User: How can a nanobody grip a mostly helical surface that mixes greasy methionines with charged lysines and polar glutamines? The target is a bacterial YbaB/EbfC family nucleoid-associated protein.

Target: MASFGKLGELYKMQKEAREMQKKMKALIIDGESKDGLVVVSINGTQEIEDVSIEDSLLSVDRKDDLIKRLKQAAKAANKKLQKEMMKDMDMGKLKGMLGM

Starting nanobody: EVQLVESGGGLVQPGGSLRLSCAASDYIESYAAIGWYRQAPGKGREFVAAILLDGTTLYADSVKGRFTISRDNSKNTVYLQMNSLRAEDTAVYYCAALTLAGGPTLYWGQGTQVTVSS

Predicted complex (target, then binder):
């Protein structure tokens, strides 16, 4: 077992956290409404990177239609992110998260 | 916010059966895993069963062969069929859902009491 100094261990932990953050921010997932009129792009930390809205939804009388499509697109994006995160998860780690 | 509502608990005799239900506020396909934990009086909460996004089922050794987890995606509901119940199965049963997006987080229902007594 290699012995690391206390400062060296903190640096390594901080570096690993920064690299994980970069990896998550670099992952981009697009979700779209069922009719394709709205697309929401999120990164792996679930920050919204972009929203694409068809012009036909941009009027006062279409407010509820827009909100509906935004919810659909956001749900679709988060579902895809969940599947992507599962692809890289080994069973042992997942069982640990479940407390098995 | 994730909301999980358990139902189906009650009083049952040893050897009996009970089916628990967990209704989710969001599509259950949005969770990496959803399942059941239990807490007996004076004990810690323990894992019982889970179903993963891909349909894989996991069970604690103490319930294998007696309990079956299943899901109905059209109803956003997960079930725990509990057969051959024993006194030691007496506990509050909690539904729980694991999300990985935005960091691993486990969400809990409020629980349903199962009592196995003659």
């Amino acid at each position: 077992m290699a012995s690391f100094g206390k400062l060296g261990e903190l640096y390594k932990m901080q570096k690993e956290a920064r690299e994980m953050q970069k990896k998550m921010k670099a992952l981009i997932i697009d979700g779209e409404s069922k009719d394709g009129l709205v697309v929401v792009s999120i990164n792996g930390t679930q920050e919204i990177e972009d929203v694409s809205i068809e012009d036909s939804l941009l009027s006062v009388d279409r407010k509820d239609d827009l909100i509906k499509r935004l919810k659909q697109a956001a749900k679709a994006a988060n579902k895809k992110l969940q599947k992507e995160m599962m692809k890289d998860m080994d069973m042992g780690k997942l069982k640990g998260m479940l407390g098995m | 916010e994730v909301q999980l509502v358990e139902s189906g608990g009650g009083l049952v005799q040893p050897g009996g059966s009970l089916r628990l239900s967990c209704a989710a506020s969001d599509y259950i396909e949005s969770y990496a895993a959803i399942g059941w934990y239990r807490q007996a009086p004076g004990k810690g909460r323990e894992f019982v069963a889970a179903i993963l996004l891909d349909g894989t089922t996991l069970y604690a050794d103490s319930v294998k062969g007696r309990f079956t987890i299943s899901r109905d995606n059209s109803k956003n509901t997960v079930y725990l069929q509990m057969n051959s119940l024993r006194a030691e199965d007496t506990a509050v049963y909690y539904c729980a859902a694991l999300t990985l997006a935005g960091g691993p987080t486990l969400y809990w229902g409020q629980g349903t009491q199962v009592t196995v007594s003659s």

Expert: It has to cover the greasy parts without stranding the polar groups. Every structure and binding outcome here is computed, not measured. Numbering runs sequentially along each chain, without an antibody scheme. Each step makes swaps in the binder and is compared with the best design so far.

User: Are Ala33Trp and Tyr59Arg worth it? Ala33 only grazes target Leu98, and Tyr59 grazes target Met100.

Expert: Probably not; binding is predicted to fall sharply, so the starting design stays. No reliable pose emerges. Tryptophan may be too bulky here, but the arginine could also be responsible.

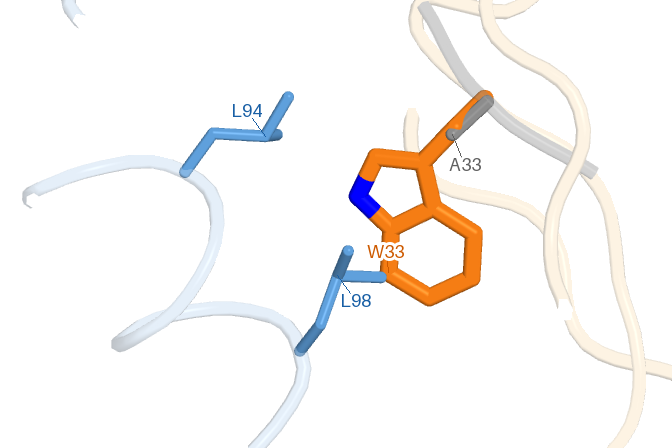
Ala33Trp near target Leu94 and Leu98, with the old side chain gray, the new one orange and the target blue. Only one of the repeated predictions is pictured each time, with dashes for its possible hydrogen bonds; a bond that most other predictions lack is treated as absent in the text.

User: Would Ser30Thr with Gly102Tyr leave binding unaffected? Ser30 makes a backbone hydrogen bond to target Gln82, while Gly102 skims the target's Gly44 to Gln46 loop.

Expert: No, predicted binding rises, and both carry forward. Thr30 rests against target Lys75 and Asn78. Tyr102 lies on target Thr45 and hydrogen-bonds to its backbone, plausibly filling space that glycine leaves empty. Binder Glu29 also gains a salt bridge to target Lys75.

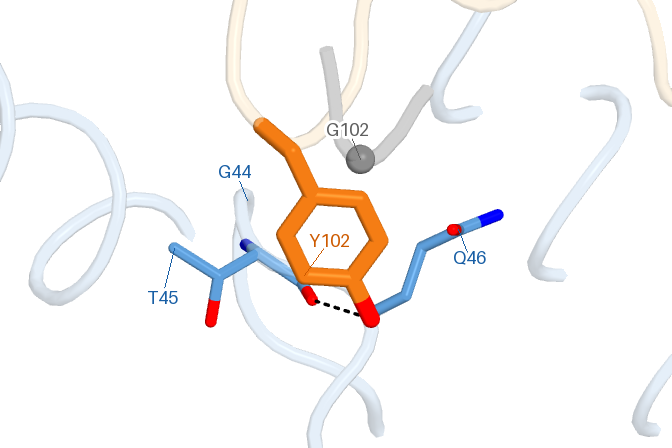
Gly102Tyr beside target Gly44, Thr45 and Gln46.

User: Do Thr99Gly, Tyr102Leu and Gly103Ser weaken or strengthen binding? Thr99 hydrogen-bonds to target Gln82, Tyr102 holds target Thr45, and Gly103 has no lasting contact.

Expert: Neither; modelled binding is about level, and the swaps are dropped. Gly99 loses the hydrogen bond and Ser103 makes no stable contact, but Leu102 reaches target Met24, which may compensate.

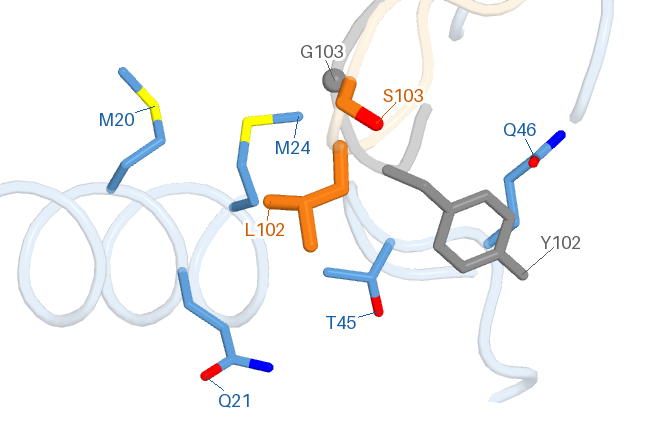
Tyr102Leu and Gly103Ser with target Met20, Gln21, Met24, Thr45 and Gln46.

User: Is binding preserved with Ala33Glu, Leu53Ile and Tyr102Phe? Ala33 grazes target Leu98, Leu53 lies across target Lys79, Gln82, Lys83 and Met86, and Tyr102 holds target Thr45.

Expert: No, it is predicted to be greatly reduced, with no dependable pose. A charge beside leucine could be costly, and both setbacks involving Ala33 hint that it should stay small, though neither isolates it.

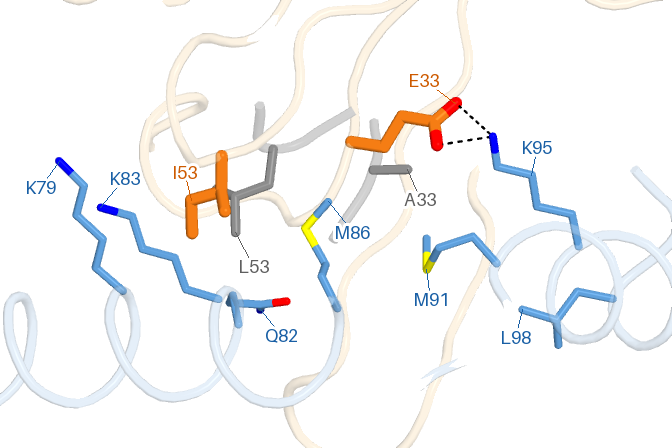
Leu53Ile and Ala33Glu with target Lys79, Gln82, Lys83, Met86 and Leu98.

User: Are Thr30Lys and Tyr31Leu worth making? Thr30 touches target Lys75 and Asn78, and Tyr31 brushes target Gln82.

Expert: Probably not; a steep loss is predicted, and the pose is uncertain. The new lysine might be repelled by target Lys75 and Lys79, or the loop might need Tyr31 for its shape.

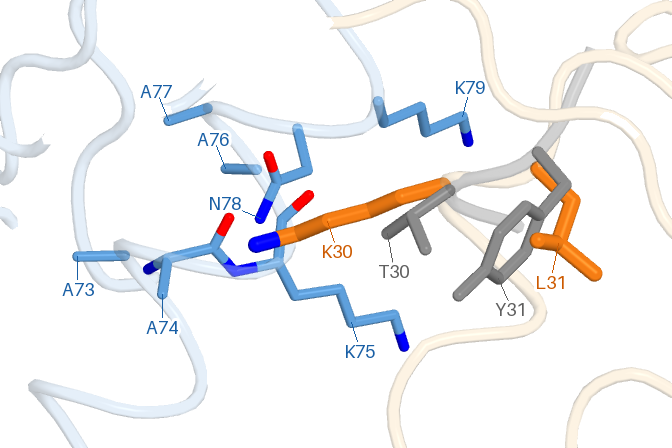
Thr30Lys and Tyr31Leu laid onto the earlier pose, near target Lys75, Asn78 and Lys79.

User: Would Thr30Ile, Thr99Asp and Leu106Gln leave binding unchanged? Thr30 meets target Lys75 and Asn78, Thr99 bonds to target Gln82, and Leu106 skims target Met97.

Expert: No, computed binding improves, and all three are kept. Ile30 and Asp99 retain the same partners, Gln106 stays peripheral, and binder Ala32 gains a backbone hydrogen bond to target Gln82. Isoleucine may suit the hydrocarbon stem of Lys75, though the credit can't be divided.

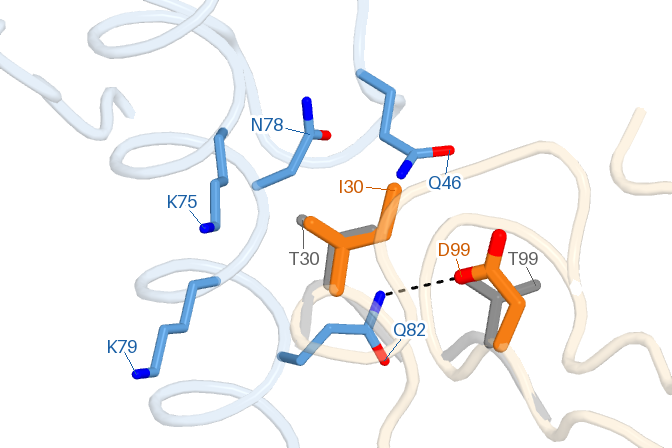
Thr30Ile and Thr99Asp with target Gln46, Lys75, Asn78, Lys79 and Gln82.

User: Do Leu100Thr and Pro104Ile strengthen or weaken binding? Leu100 nestles among target Met85, Met86 and Met89, its backbone bonded to Gln82. Pro104 touches target Met97.

Expert: They weaken it greatly in the prediction. Ile104 still meets target Met97. Thr100 adds a hydrogen bond to target Gln82 but lets go of Met85 and Met86, suggesting that a polar bond is a poor substitute for covering these methionines.

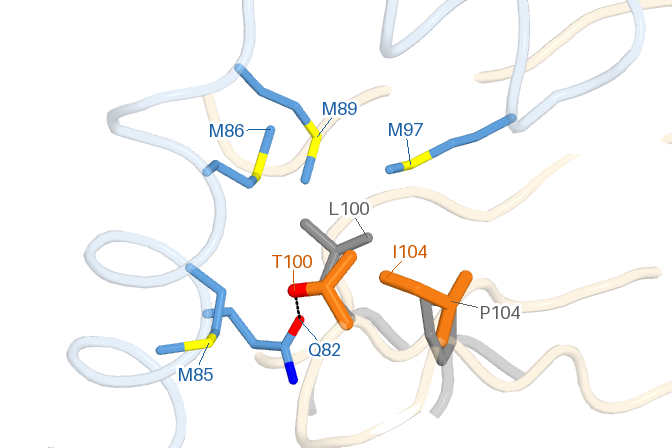
Leu100Thr and Pro104Ile with target Gln82, Met85, Met86, Met89 and Met97.

User: Does binding hold with Ile30Thr, Leu53Val and Gln106Leu? Ile30 touches target Lys75 and Asn78, Leu53 spans target Lys79, Gln82, Lys83 and Met86, and Gln106 grazes target Met97 and Leu98.

Expert: No, it is expected to drop. Thr30 and Val53 keep those partners and Leu106 stays marginal, so the local contacts explain little. Elsewhere, binder Glu29 loses a salt bridge to target Lys79, which may contribute.

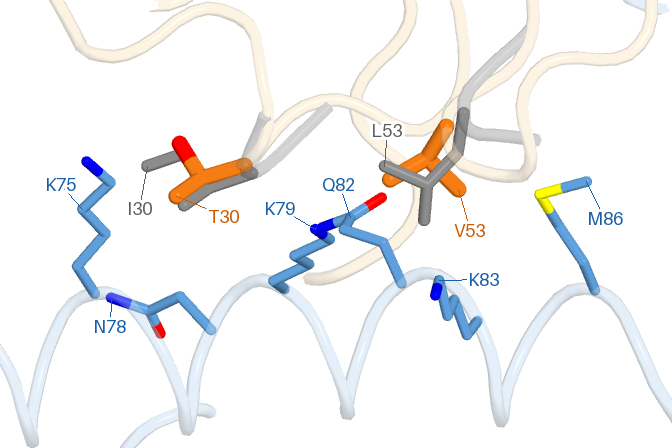
Leu53Val and Ile30Thr with target Lys75, Asn78, Lys79, Gln82, Lys83 and Met86.

User: Is Ile30Thr with Leu98Phe worthwhile? Ile30 sits on target Lys75 and Asn78, while binder Leu98 lightly touches target Gln82, Leu94, Met97 and Leu98.

Expert: Probably not; predicted binding falls. Phe98 settles against target Met97 and Leu98, and Thr30 keeps its neighbors, but the salt bridge to target Lys79 disappears again. Ile30Thr is common to both losses, which suggests that isoleucine fits better.

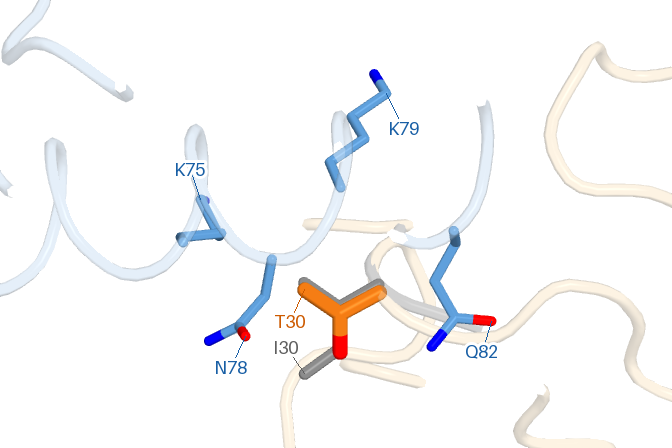
Ile30Thr with target Lys75, Asn78, Lys79 and Gln82.

User: Is it true that Leu53Val with Gly103Pro would leave binding unaffected? Leu53 covers target Lys79, Gln82, Lys83 and Met86; Gly103 has no regular partner.

Expert: No, a large gain is predicted, and both carry forward. Val53 keeps all but Gln82, and Pro103 makes no lasting contact. Binder Ile30 gains a backbone hydrogen bond to target Gln82, Ala32 closes against that glutamine, and Tyr102 reaches target Met20. Since Val53 also appears in a losing variant, proline stiffening CDR3 is a plausible but unproven explanation.

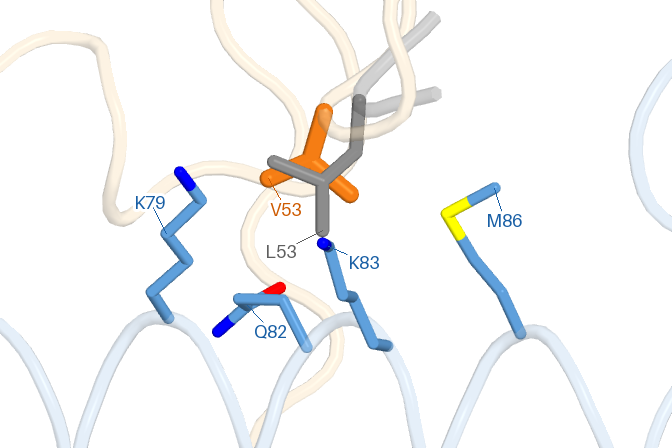
Leu53Val with target Lys79, Gln82, Lys83 and Met86.

User: Do Ile30Gln and Tyr31Asn weaken or strengthen binding? Ile30 engages target Lys75, Asn78 and Gln82, which Tyr31 also brushes.

Expert: They weaken modelled binding severely. The nanobody adopts a different pose, with neither new residue in steady contact. Two polar replacements may remove packing that positions CDR1.

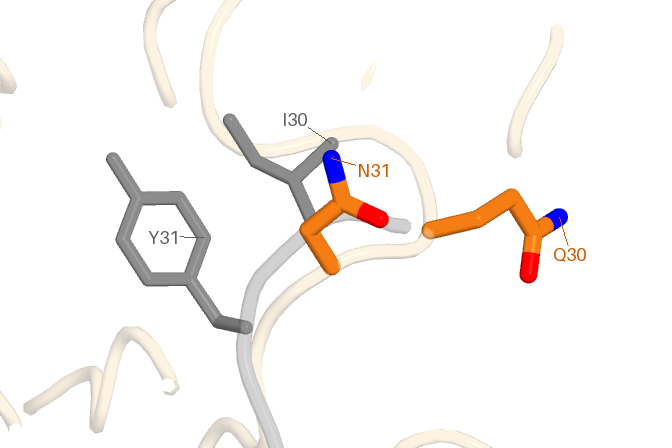
Ile30Gln and Tyr31Asn, with the old binder laid onto the new pose and no target residue close enough to draw.

User: Is binding preserved with Ala32His and Ala101His? Ala32 lies against target Gln82 and Met86, with a backbone bond to the former. Ala101 touches target Gln46.

Expert: No, it is predicted to fall heavily, and no convincing pose is found. One or both alanines probably sit too close to the target to make room for a ring.

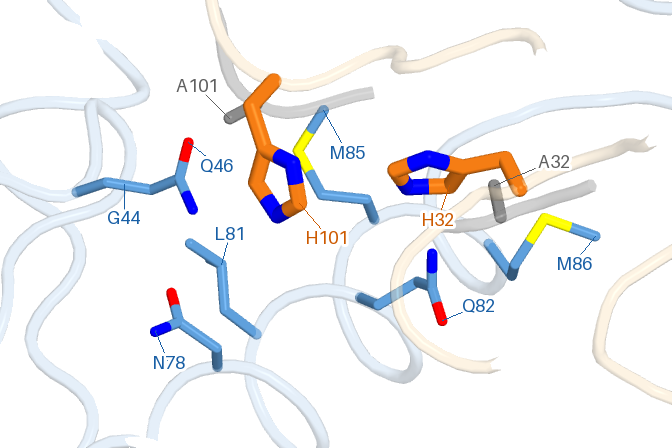
Ala101His and Ala32His with target Gly44, Gln46, Asn78, Leu81, Gln82, Met85 and Met86.

User: Are Ile30Ser, Val53Asn and Tyr102Leu worth it? Ile30 holds target Lys75, Asn78 and Gln82, and Val53 touches target Lys79, Lys83 and Met86. Tyr102 covers target Met20, Gln21, Met24 and Thr45, and bonds backbone to backbone with Gly44.

Expert: Probably not; a large loss is expected. Ser30 only skims the helix, Asn53 keeps just Lys83, and Leu102 retains everything except Thr45. Leucine at 102 appears earlier in a neutral variant, so lost nonpolar packing at 30 and 53 seems the likelier cause.

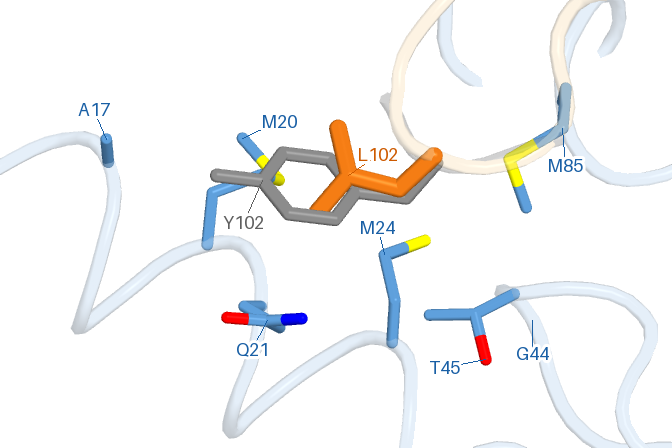
Tyr102Leu with target Ala17, Met20, Gln21, Met24, Gly44, Thr45 and Met85.

User: Would Ile30His and Tyr102Gln leave binding unaffected? Ile30 meets target Lys75, Asn78 and Gln82, and Tyr102 spans the target's Met20 patch and Gly44 loop.

Expert: No, computed binding drops sharply. His30 keeps Asn78 and Gln82 but loses Lys75, and Gln102 merely brushes Gly44 and Thr45. Glutamine is probably too polar for the methionine patch, though either swap could drive the loss.

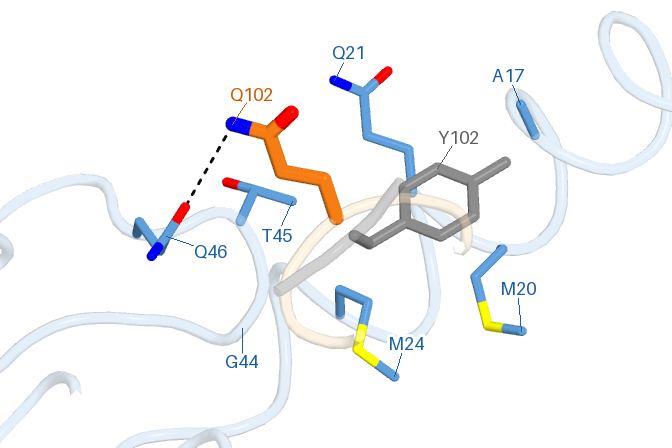
Tyr102Gln with target Ala17, Met20, Gln21, Met24, Gly44, Thr45 and Gln46.

User: Do Tyr27Phe and Leu58Phe strengthen or weaken binding? Tyr27 leans on target Lys75, and Leu58 on target Met100.

Expert: Neither; predicted binding is steady, and they aren't kept. Phe27 still meets Lys75, so the hydroxyl seems dispensable. Phe58 adds target Lys95 and Leu98, but binder Leu52 loses target Leu94, perhaps cancelling the benefit.

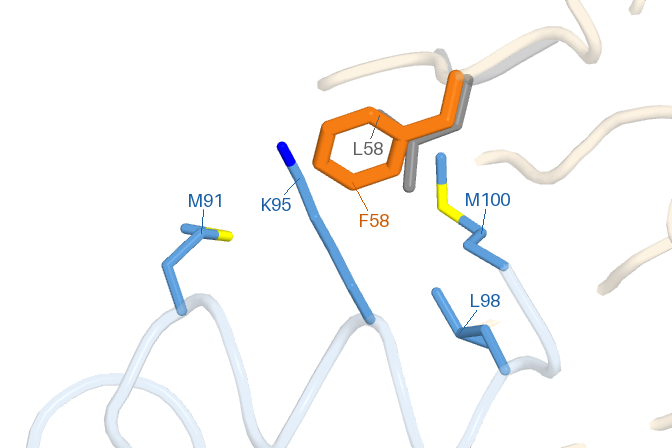
Leu58Phe with target Met91, Lys95, Leu98 and Met100.

User: Is binding preserved with Leu52Val and Asp99Gly? Leu52 touches target Met86 and Leu94, and Asp99 hydrogen-bonds to target Gln82.

Expert: No, it is predicted to decline. Val52 keeps both partners, but Gly99 loses the hydrogen bond, and binder Ala32 slips off target Gln82 and Met86. Gly99 also occurs in a neutral variant, so the shorter valine may share responsibility.

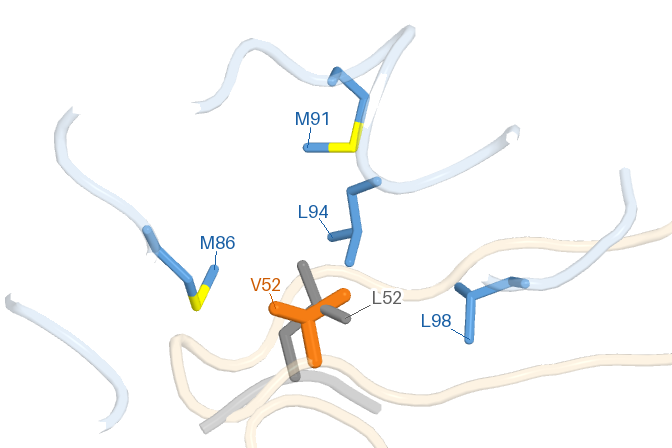
Leu52Val with target Met86, Met91, Leu94 and Leu98.

User: Which design is best overall?

Expert: The one from the step pairing Leu53Val with Gly103Pro. It carries Ser30Ile, Leu53Val, Thr99Asp, Gly102Tyr, Gly103Pro and Leu106Gln, and is predicted to bind far better than the start, with a confidently modelled interface.

Final sequence: EVQLVESGGGLVQPGGSLRLSCAASDYIEIYAAIGWYRQAPGKGREFVAAILVDGTTLYADSVKGRFTISRDNSKNTVYLQMNSLRAEDTAVYYCAALDLAYPPTQYWGQGTQVTVSS

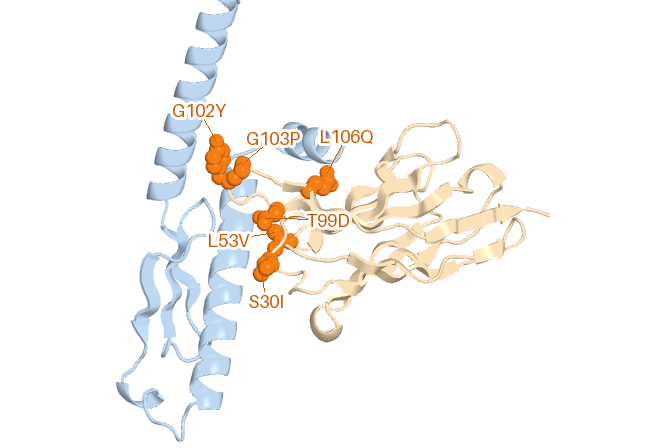
The final complex, with the target pale blue, the binder pale orange and side chains that differ from the start as orange spheres.

User: What does this target want from a binder?

Expert: The predictions favor nonpolar cover for its methionines and lysine stems, around a hydrogen-bonded Gln82. Binder Leu100 covers target Met85, Met86, Met89 and Met97, while a large hydrophobic residue at 102, here tyrosine, covers target Met20 and Met24. Aliphatic Ile30, Leu52 and Val53 line the helical surface, and framework Tyr37 and Phe47 hold target Leu98.

Target Gln82 bonds to binder Asp99 and the backbones of 30, 32 and 100, and binder Glu29 pairs with target Lys75 and Lys79. Proline at 103 may brace CDR3.

Since swaps come in groups, the cautions are inferences: keep binder 32, 33 and 101 small, retain Tyr31, and avoid polar replacements for the nonpolar packing at 30, 53, 100 and 102.